Side-chain substitutions in a minibinder against an Entamoeba rhodanese domain

The target was a rhodanese domain-containing protein from Entamoeba.

Target sequence: MSCMSIIPSRLDYINCKDVVELITSNSNKKRFIIIDVRGNDVGDLVIHTAINIPSPNFKETATSLASIYKDYDLIIIHCMMSQTRGPTCAMILNECFKKEKYKESHVQIRILRGGFERFYSEYGERRELFDVVH

Starting binder: QSAKERYREALRLAKRKAREIARTSDRGVQRRIRQSLKREFQRQGFSAEQVIILFVHVQNAVLYLRRQ

Predicted structure:
């Protein structure tokens, strides 16, 4: 019997510094997606490559998102401050991945610590790290 | 035409428009293409959730094509 066969938790936090590494160097060649769940408080900018899916719509889309991203390495979810909407959406998605059909999926879910507000505060002058929403 | 078939056709349209978006660096053109596509999906009667997922496919396709 091997007690070394520990299945890691899918859900955890990720720091802004590590997200910057992913969107610039991506030295570990992770397949990742950033989902911004801001609603009316989304301004002109999202983090580079992010898709905006407002949190009120997240529960109804989560099953589809799990199917689309099941073979990714990493799903990063955030809102403005990652205190309520971001963690709630991440937990909803994590529940989808508990289904038997996803037992072979190794995708990890990360909540961006500090959300868009912290990311912009630390990196806002590096404009290549952002996309215009339109 | 069944609802499932209509959605599959919308996915094909999404991929075509993603190519158009990926071929230009002009943000005004990209915005107009996305807005026109959103209006078309709404005109066809897709739910808000379906439109969101169709645009997830648009964005994923744009990102994939720009890496080529």
């Amino acid at each position: 019997m091997s007690c070394m066969s520990i299945i890691p938790s899918r859900l955890d936090y990720i720091n802004c510094k590590d997200v910057v590494e992913l969107i610039t160097s991506n030295s570990n060649k992770k397949r990742f997606i950033i989902i911004d769940v801001r609603g009316n408080d989304v301004g002109d900018l999202v983090i580079h490559t992010a898709i905006n899916i407002p949190s009120p719509n997240f529960k109804e889309t989560a099953t589809s998102l799990a199917s689309i991203y099941k073979d990714y390495d990493l799903i990063i979810i955030h809102c403005m401050m990652s205190q309520t909407r971001g963690p709630t959406c991440a937990m909803i998605l994590n529940e989808c991945f508990k289904k038997e059909k996803y037992k072979e999926s190794h995708v990890q879910i990360r909540i961006l610590r500090g959300g868009f507000e912290r990311f912009y505060s630390e990196y806002g002058e590096r404009r290549e790290l952002f996309d215009v929403v339109h | 035409q069944s609802a499932k078939e209509r959605y599959r056709e919308a996915l094909r349209l999404a991929k075509r428009k993603a190519r158009e978006i990926a071929r230009t660096s002009d943000r005004g053109v990209q915005r107009r293409i996305r807005q026109s596509l959103k209006r078309e999906f709404q005109r066809q009667g897709f739910s808000a959730e379906q439109v969101i997922i169709l645009f997830v496919h648009v964005q994923n396709a744009v990102l994939y094509l720009r890496r080529q």

All structures here were computed, so every effect on binding is a prediction and not a measurement.

The first mutant was E49V+L63Y, both in the binder's third helix. Glu49 had rested against the target's Thr61 and like-charged Glu60, and Leu63 against its Thr49. Put simply, the pair was predicted to make the binder stick far more tightly. Val49 still touched Glu60, where a compact, uncharged side chain may have fitted better, and Tyr63 met target Arg31. Binder Arg27 left target Val132 to hydrogen-bond with His48 and the Glu128 backbone, while binder Asn60 lost target Tyr69. This mutant could not separate the two substitutions' effects, and both went into the working design.

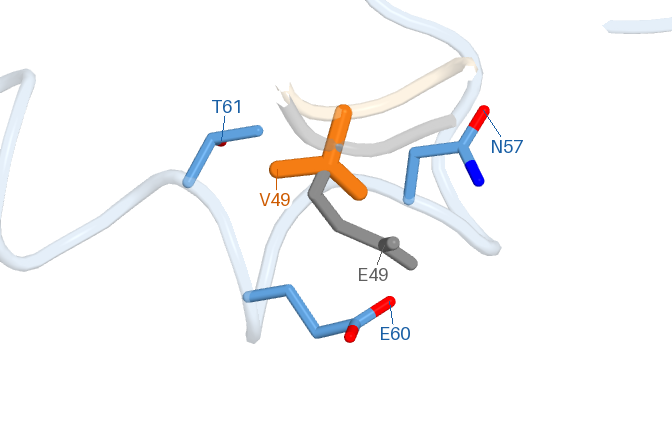
E49V, with the old side chain in gray, the new one in orange, and target Asn57, Glu60 and Thr61 in blue. Throughout, dashed lines are the polar contacts of just the one model drawn; the discussion ignores those that don't recur across predictions.

Q59V replaced a third-helix glutamine that hydrogen-bonded to the backbone of target Thr49. The predicted effect was much weaker binding. The mutant could not be placed reliably on the target, perhaps because valine's side chain cannot hydrogen-bond.

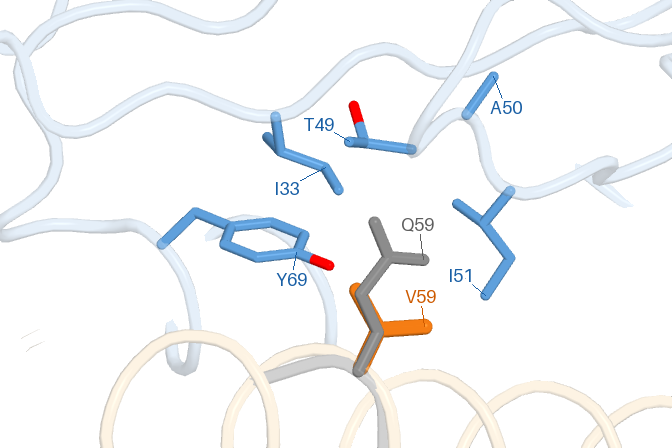
Q59V overlaid on the earlier pose, near target Thr49, Ile51 and Tyr69.

I52Y changed a third-helix isoleucine nestled against target Ile53, Asn57 and Thr61. The modeled hold became far looser. No dependable bound arrangement emerged, and the aromatic ring may have been too bulky for this spot.

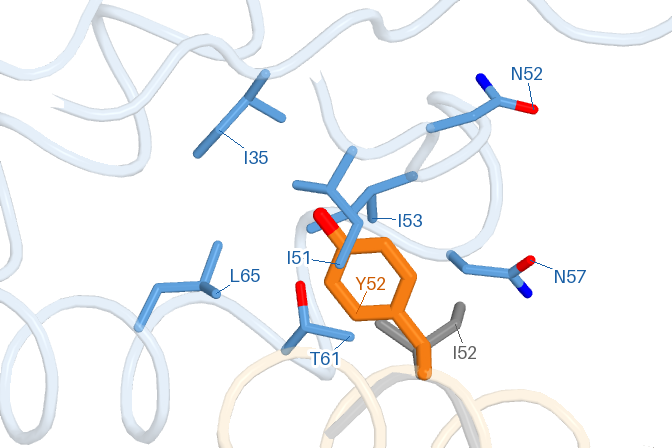
I52Y overlaid on the earlier pose, near target Ile53, Asn57 and Thr61.

R27T altered the second helix, where Arg27 formed a salt bridge with target Asp131 and hydrogen bonds with His48 and the backbones of Glu128 and Phe130. The binder was predicted to stick less tightly. Threonine, presumably too short and lacking the charge, made no lasting contact, and binder Arg31 came off target Val132.

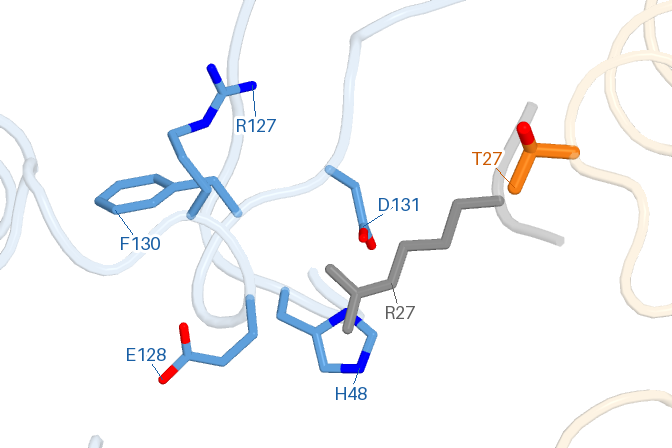
R27T beside target His48, Glu128, Phe130 and Asp131.

R27Q offered the same target partners a neutral side chain longer than threonine. The expected result was weaker binding. Gln27 engaged none of them steadily, and binder Arg31 again lost Val132, although binder Tyr63 picked up target Tyr72. An ability to hydrogen-bond was apparently not enough.

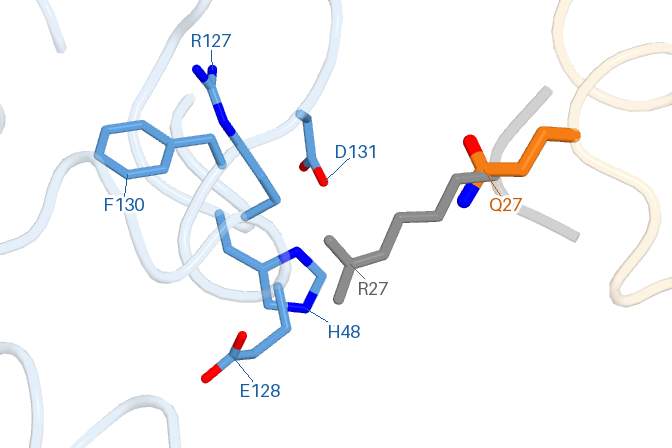
R27Q beside target His48, Glu128, Phe130 and Asp131.

K17R exchanged a first-helix lysine that had no persistent contact with the target. The computed hold stayed about the same. Arginine kept the charge and likewise found no partner, which probably explains why. Lys17 stayed.

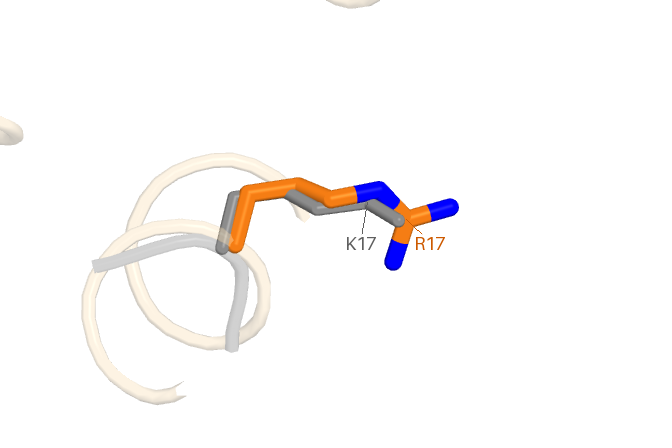
K17R, with no target residue near enough to draw.

R27H put a ring in place of the arginine that reached target His48 and Asp131. In short, the binder was predicted to stick far less tightly. His27, shorter and mostly neutral, held nothing consistently, and binder Asn60 lost target Ile68. The contacts did not clearly explain the size of the drop.

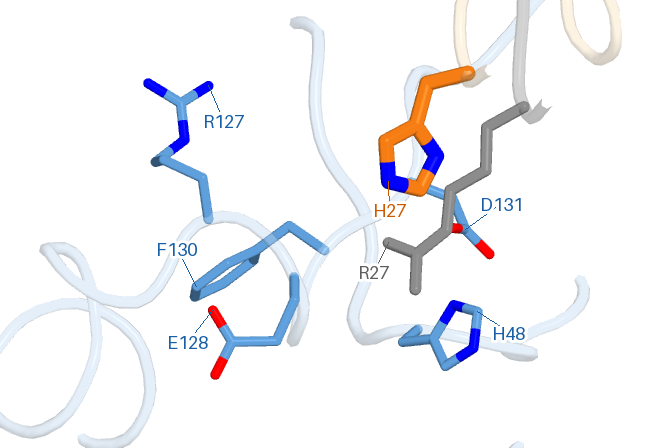
R27H beside target His48, Glu128, Phe130 and Asp131.

I52W introduced tryptophan where isoleucine lay against target Ile53, Asn57 and Thr61. The predicted effect was far weaker binding. As with tyrosine, the complex was too uncertain to read, suggesting that this site had little room for a large ring.

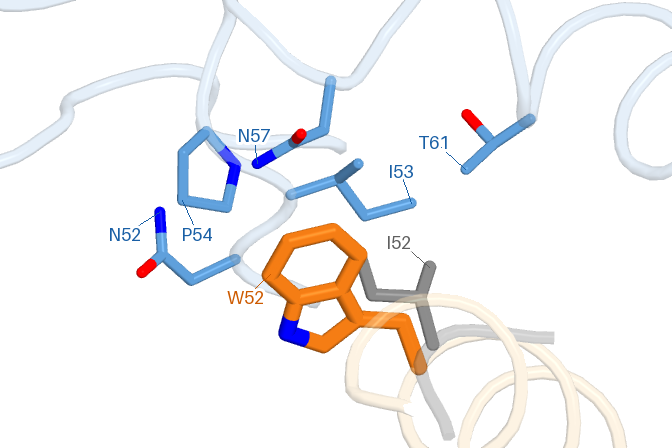
I52W with target Ile53, Pro54, Asn57 and Thr61.

N60H replaced a third-helix asparagine that touched target Ile68 and hydrogen-bonded to Tyr72. The computed hold was far looser. No trustworthy placement was found, possibly because the larger ring fitted poorly between those two residues.

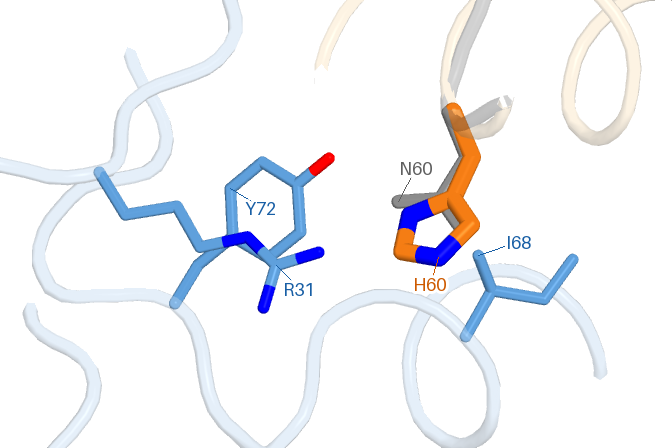
N60H overlaid on the earlier pose, near target Arg31, Ile68 and Tyr72.

H57W enlarged a third-helix histidine that leaned on target Ile68. The binder was expected to stick much less tightly. It found no well-defined position, so any explanation is tentative, but tryptophan may have crowded the interface.

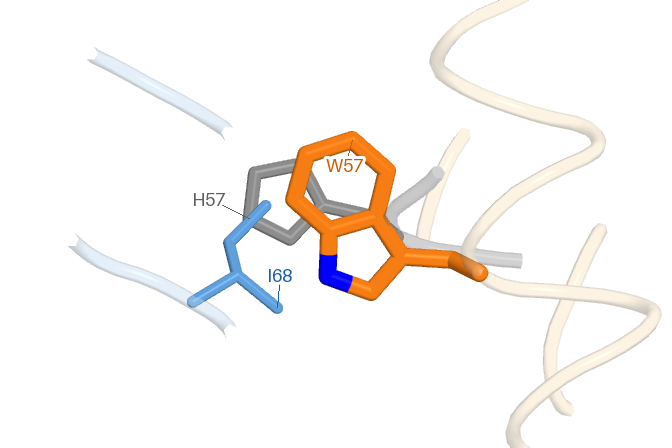
H57W next to target Ile68.

V49E returned glutamate to the position where valine touched target Glu60. The modeled effect was far weaker binding. The mutant's position on the target was uncertain, and a long, charged side chain probably sat badly here, particularly beside another acid. Since Tyr63 was still present, this reversal showed that Val49 mattered in its own right.

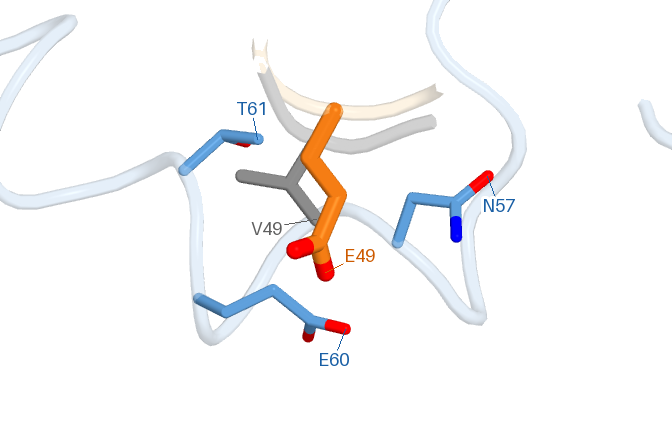
V49E with target Asn57, Glu60 and Thr61.

N60D turned the asparagine beside target Ile68 and Tyr72 into an acid of nearly the same shape. The predicted hold became tighter. Asp60 kept both partners, added close contact with Tyr72 and formed a salt bridge with target Arg31, although the binder's own Arg31 slipped off target His134. Adding a complementary charge without extra bulk was the likely benefit. Asp60 joined the working design.

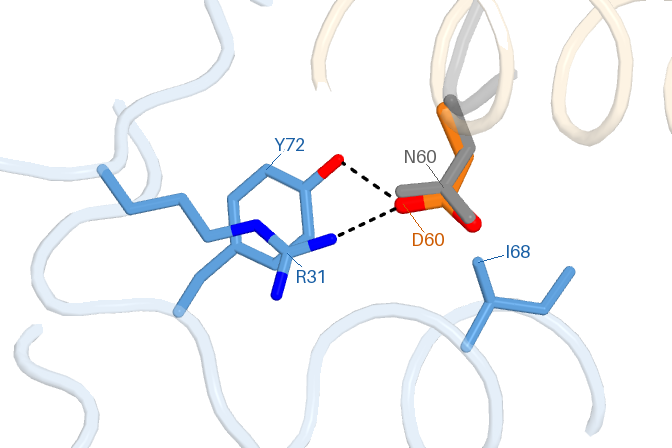
N60D with target Arg31, Ile68 and Tyr72.

D60E added one carbon to the acid that engaged target Arg31, Ile68 and Tyr72. Put simply, the binder was predicted to stick less tightly. Glu60 preserved all those interactions, but binder Tyr63 lost a hydrogen bond to the backbone of target Lys30. The extra length may have nudged this end of the helix out of place.

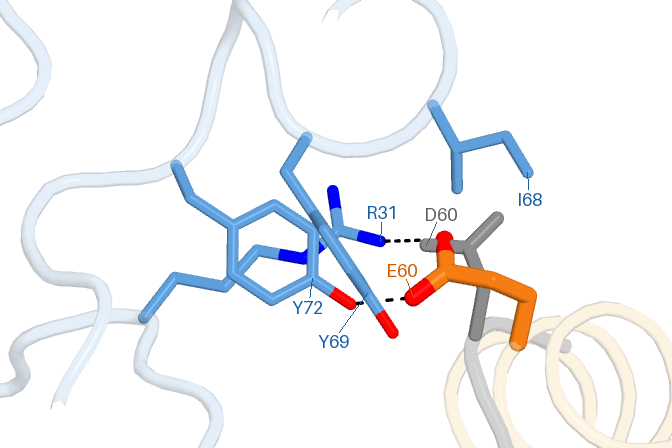
D60E with target Arg31, Ile68 and Tyr72.

V49R placed a positive charge where valine lay against target Glu60. The expected effect was much weaker binding. Arg49 touched Glu60 and hydrogen-bonded to its backbone, but formed no salt bridge. These contacts did not explain the loss, though the glutamate and arginine mutants together suggested that long, charged side chains of either sign suited the site poorly.

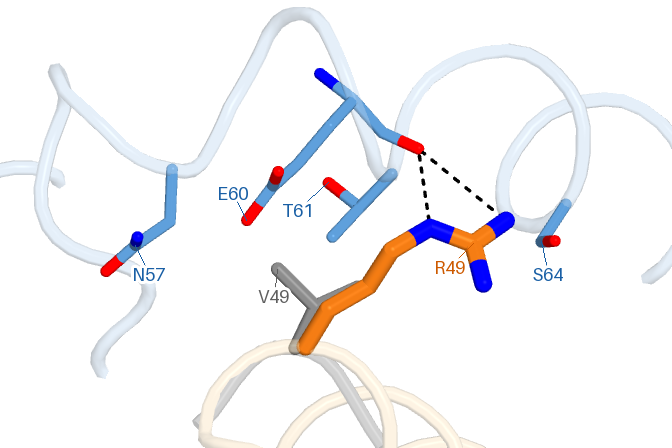
V49R with target Asn57, Glu60, Thr61 and Ser64.

R27P+R31Y changed two second-helix arginines, Arg27 with its network around target His48 and Asp131, and Arg31, which rested on target Val132. The modeled hold was far looser. Pro27 had no regular partner and Tyr31 lay against target His134. Binder Asp60 also lost some contact with target Tyr72, and Tyr63 lost its bond to the target's Lys30 backbone. Removing the Arg27 network probably hurt, and proline can distort a helix, but neither substitution was tested alone.

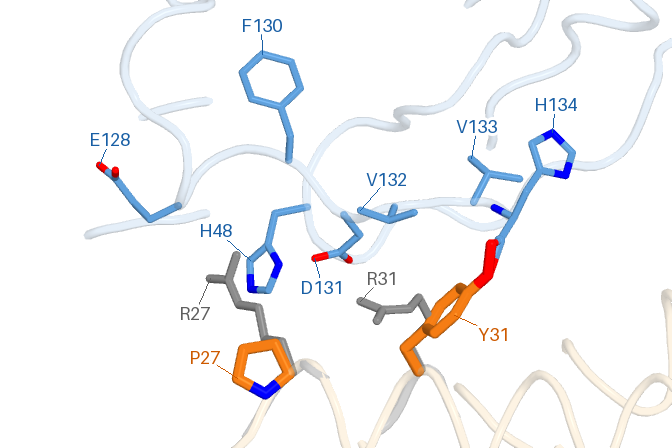
R27P+R31Y near target His48, Asp131, Val132 and His134.

Y64R replaced a third-helix tyrosine that made no sustained contact with the target. The binder was predicted to stick more tightly. Arg64 sat near the like-charged target Arg31, and Asp60 lost its salt bridge to that residue, so the local contacts did not explain the gain. The benefit may have been indirect, since binder Tyr63 gained contact with target Tyr72 and a hydrogen bond to the Phe32 backbone, while binder Arg67 bonded to the backbone of target Lys29. Arg64 entered the working design.

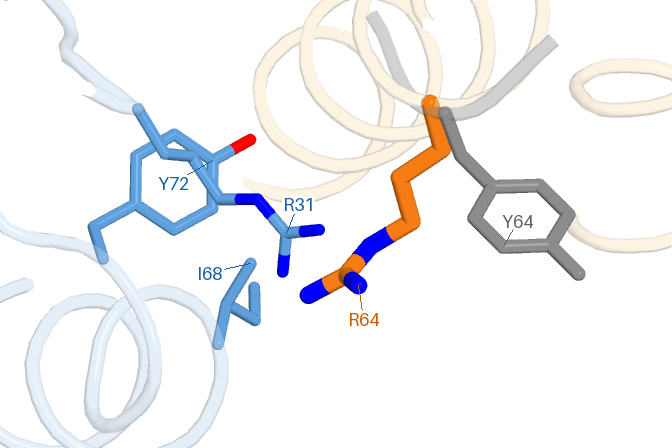
Y64R with target Arg31, Ile68 and Tyr72.

V56A trimmed a third-helix valine surrounded by target Ile51, Leu65, Ile68 and Tyr69. Predicted binding was about the same. Ala56 reached only Tyr69, binder Gln35 gained a hydrogen bond to the backbone of target His134, and Arg67 lost its bond to target Lys29. Why the lost packing cost so little was unclear. Val56 was retained.

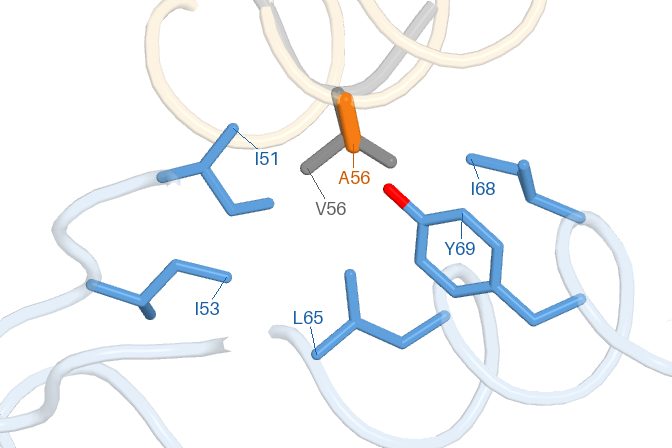
V56A among target Ile51, Leu65, Ile68 and Tyr69.

R31E reversed the charge of the binder arginine lying against target Val132 and His134. The computed hold was essentially unchanged. Glu31 hydrogen-bonded to the His134 backbone, while binder Arg67 again let go of target Lys29. Charge seemed to matter little at this position, and the working design kept Arg31.

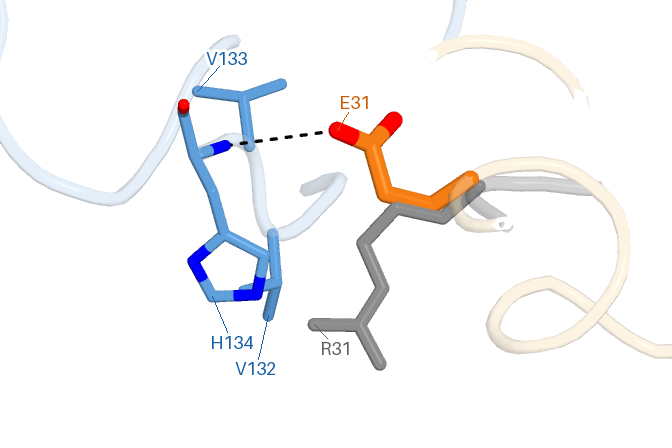
R31E beside target Val132, Val133 and His134.

Q59I+R64N changed two third-helix residues. Gln59 had by now come to touch target Ile33 and hydrogen-bond to Tyr69, and Arg64 lay near target Arg31. The pair was predicted to make the binder stick less tightly. Ile59 met target Ile51, Asn64 hydrogen-bonded to target Arg31, and the Asp60 salt bridge returned, but binder Tyr63 and Arg67 lost target Tyr72 and Lys29, respectively. Losing the glutamine's hydrogen bond, the contacts that came with Arg64, or both could have been responsible.

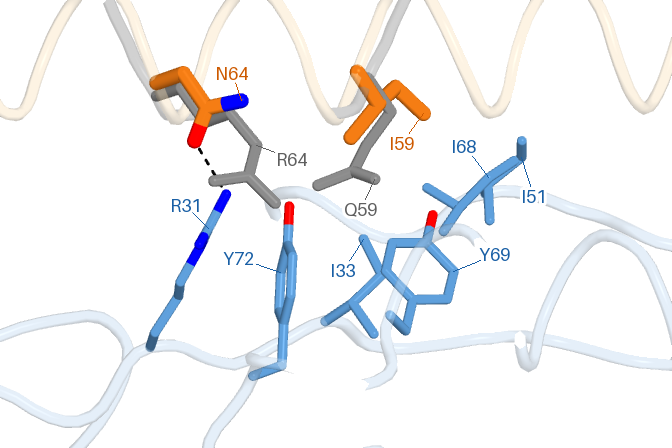
Q59I+R64N with target Arg31, Ile33, Ile51 and Tyr69.

The best design overall was E49V+N60D+L63Y+Y64R. It was predicted to bind far better than the starting binder, with a confidently modeled interface.

Final binder: QSAKERYREALRLAKRKAREIARTSDRGVQRRIRQSLKREFQRQGFSAVQVIILFVHVQDAVYRLRRQ

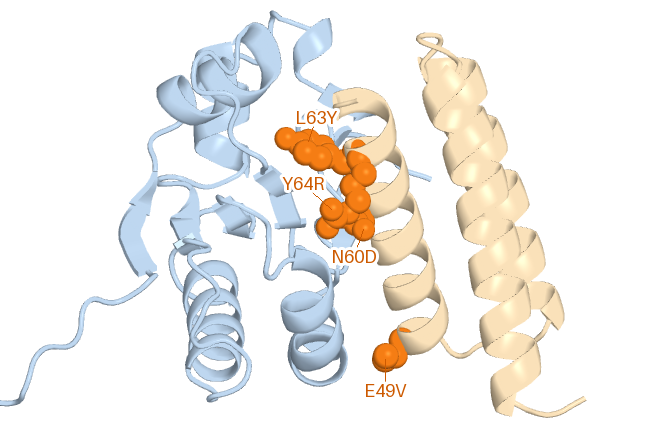
The final complex, with the target in pale blue, the binder in pale orange and the side chains that differ from the start as orange spheres.

For this target, the predictions favored a binder whose third helix carried most of the interface, supported by an arginine at position 27 in the second helix. That arginine reached target His48, Asp131 and nearby backbone, which none of its shorter replacements did. Along the third helix, the models preferred compact nonpolar side chains, with valine at 49 beside target Glu60 and isoleucine at 52 against target Ile53, Asn57 and Thr61. Farther along they favored a hydrogen-bonding glutamine at 59 and a short acid at 60, near target Arg31 and Tyr72. Binder Tyr63 and Arg67 engaged the target's backbone from Lys29 to Phe32, apparently helped by arginine at 64, though their own contributions were never isolated.

The predictions tolerated arginine at binder position 17, glutamate at 31 and alanine at 56. They argued against replacing Arg27, putting long charged residues at 49, adding larger rings at 52, 57 or 60, lengthening the acid at 60, or making 59 nonpolar.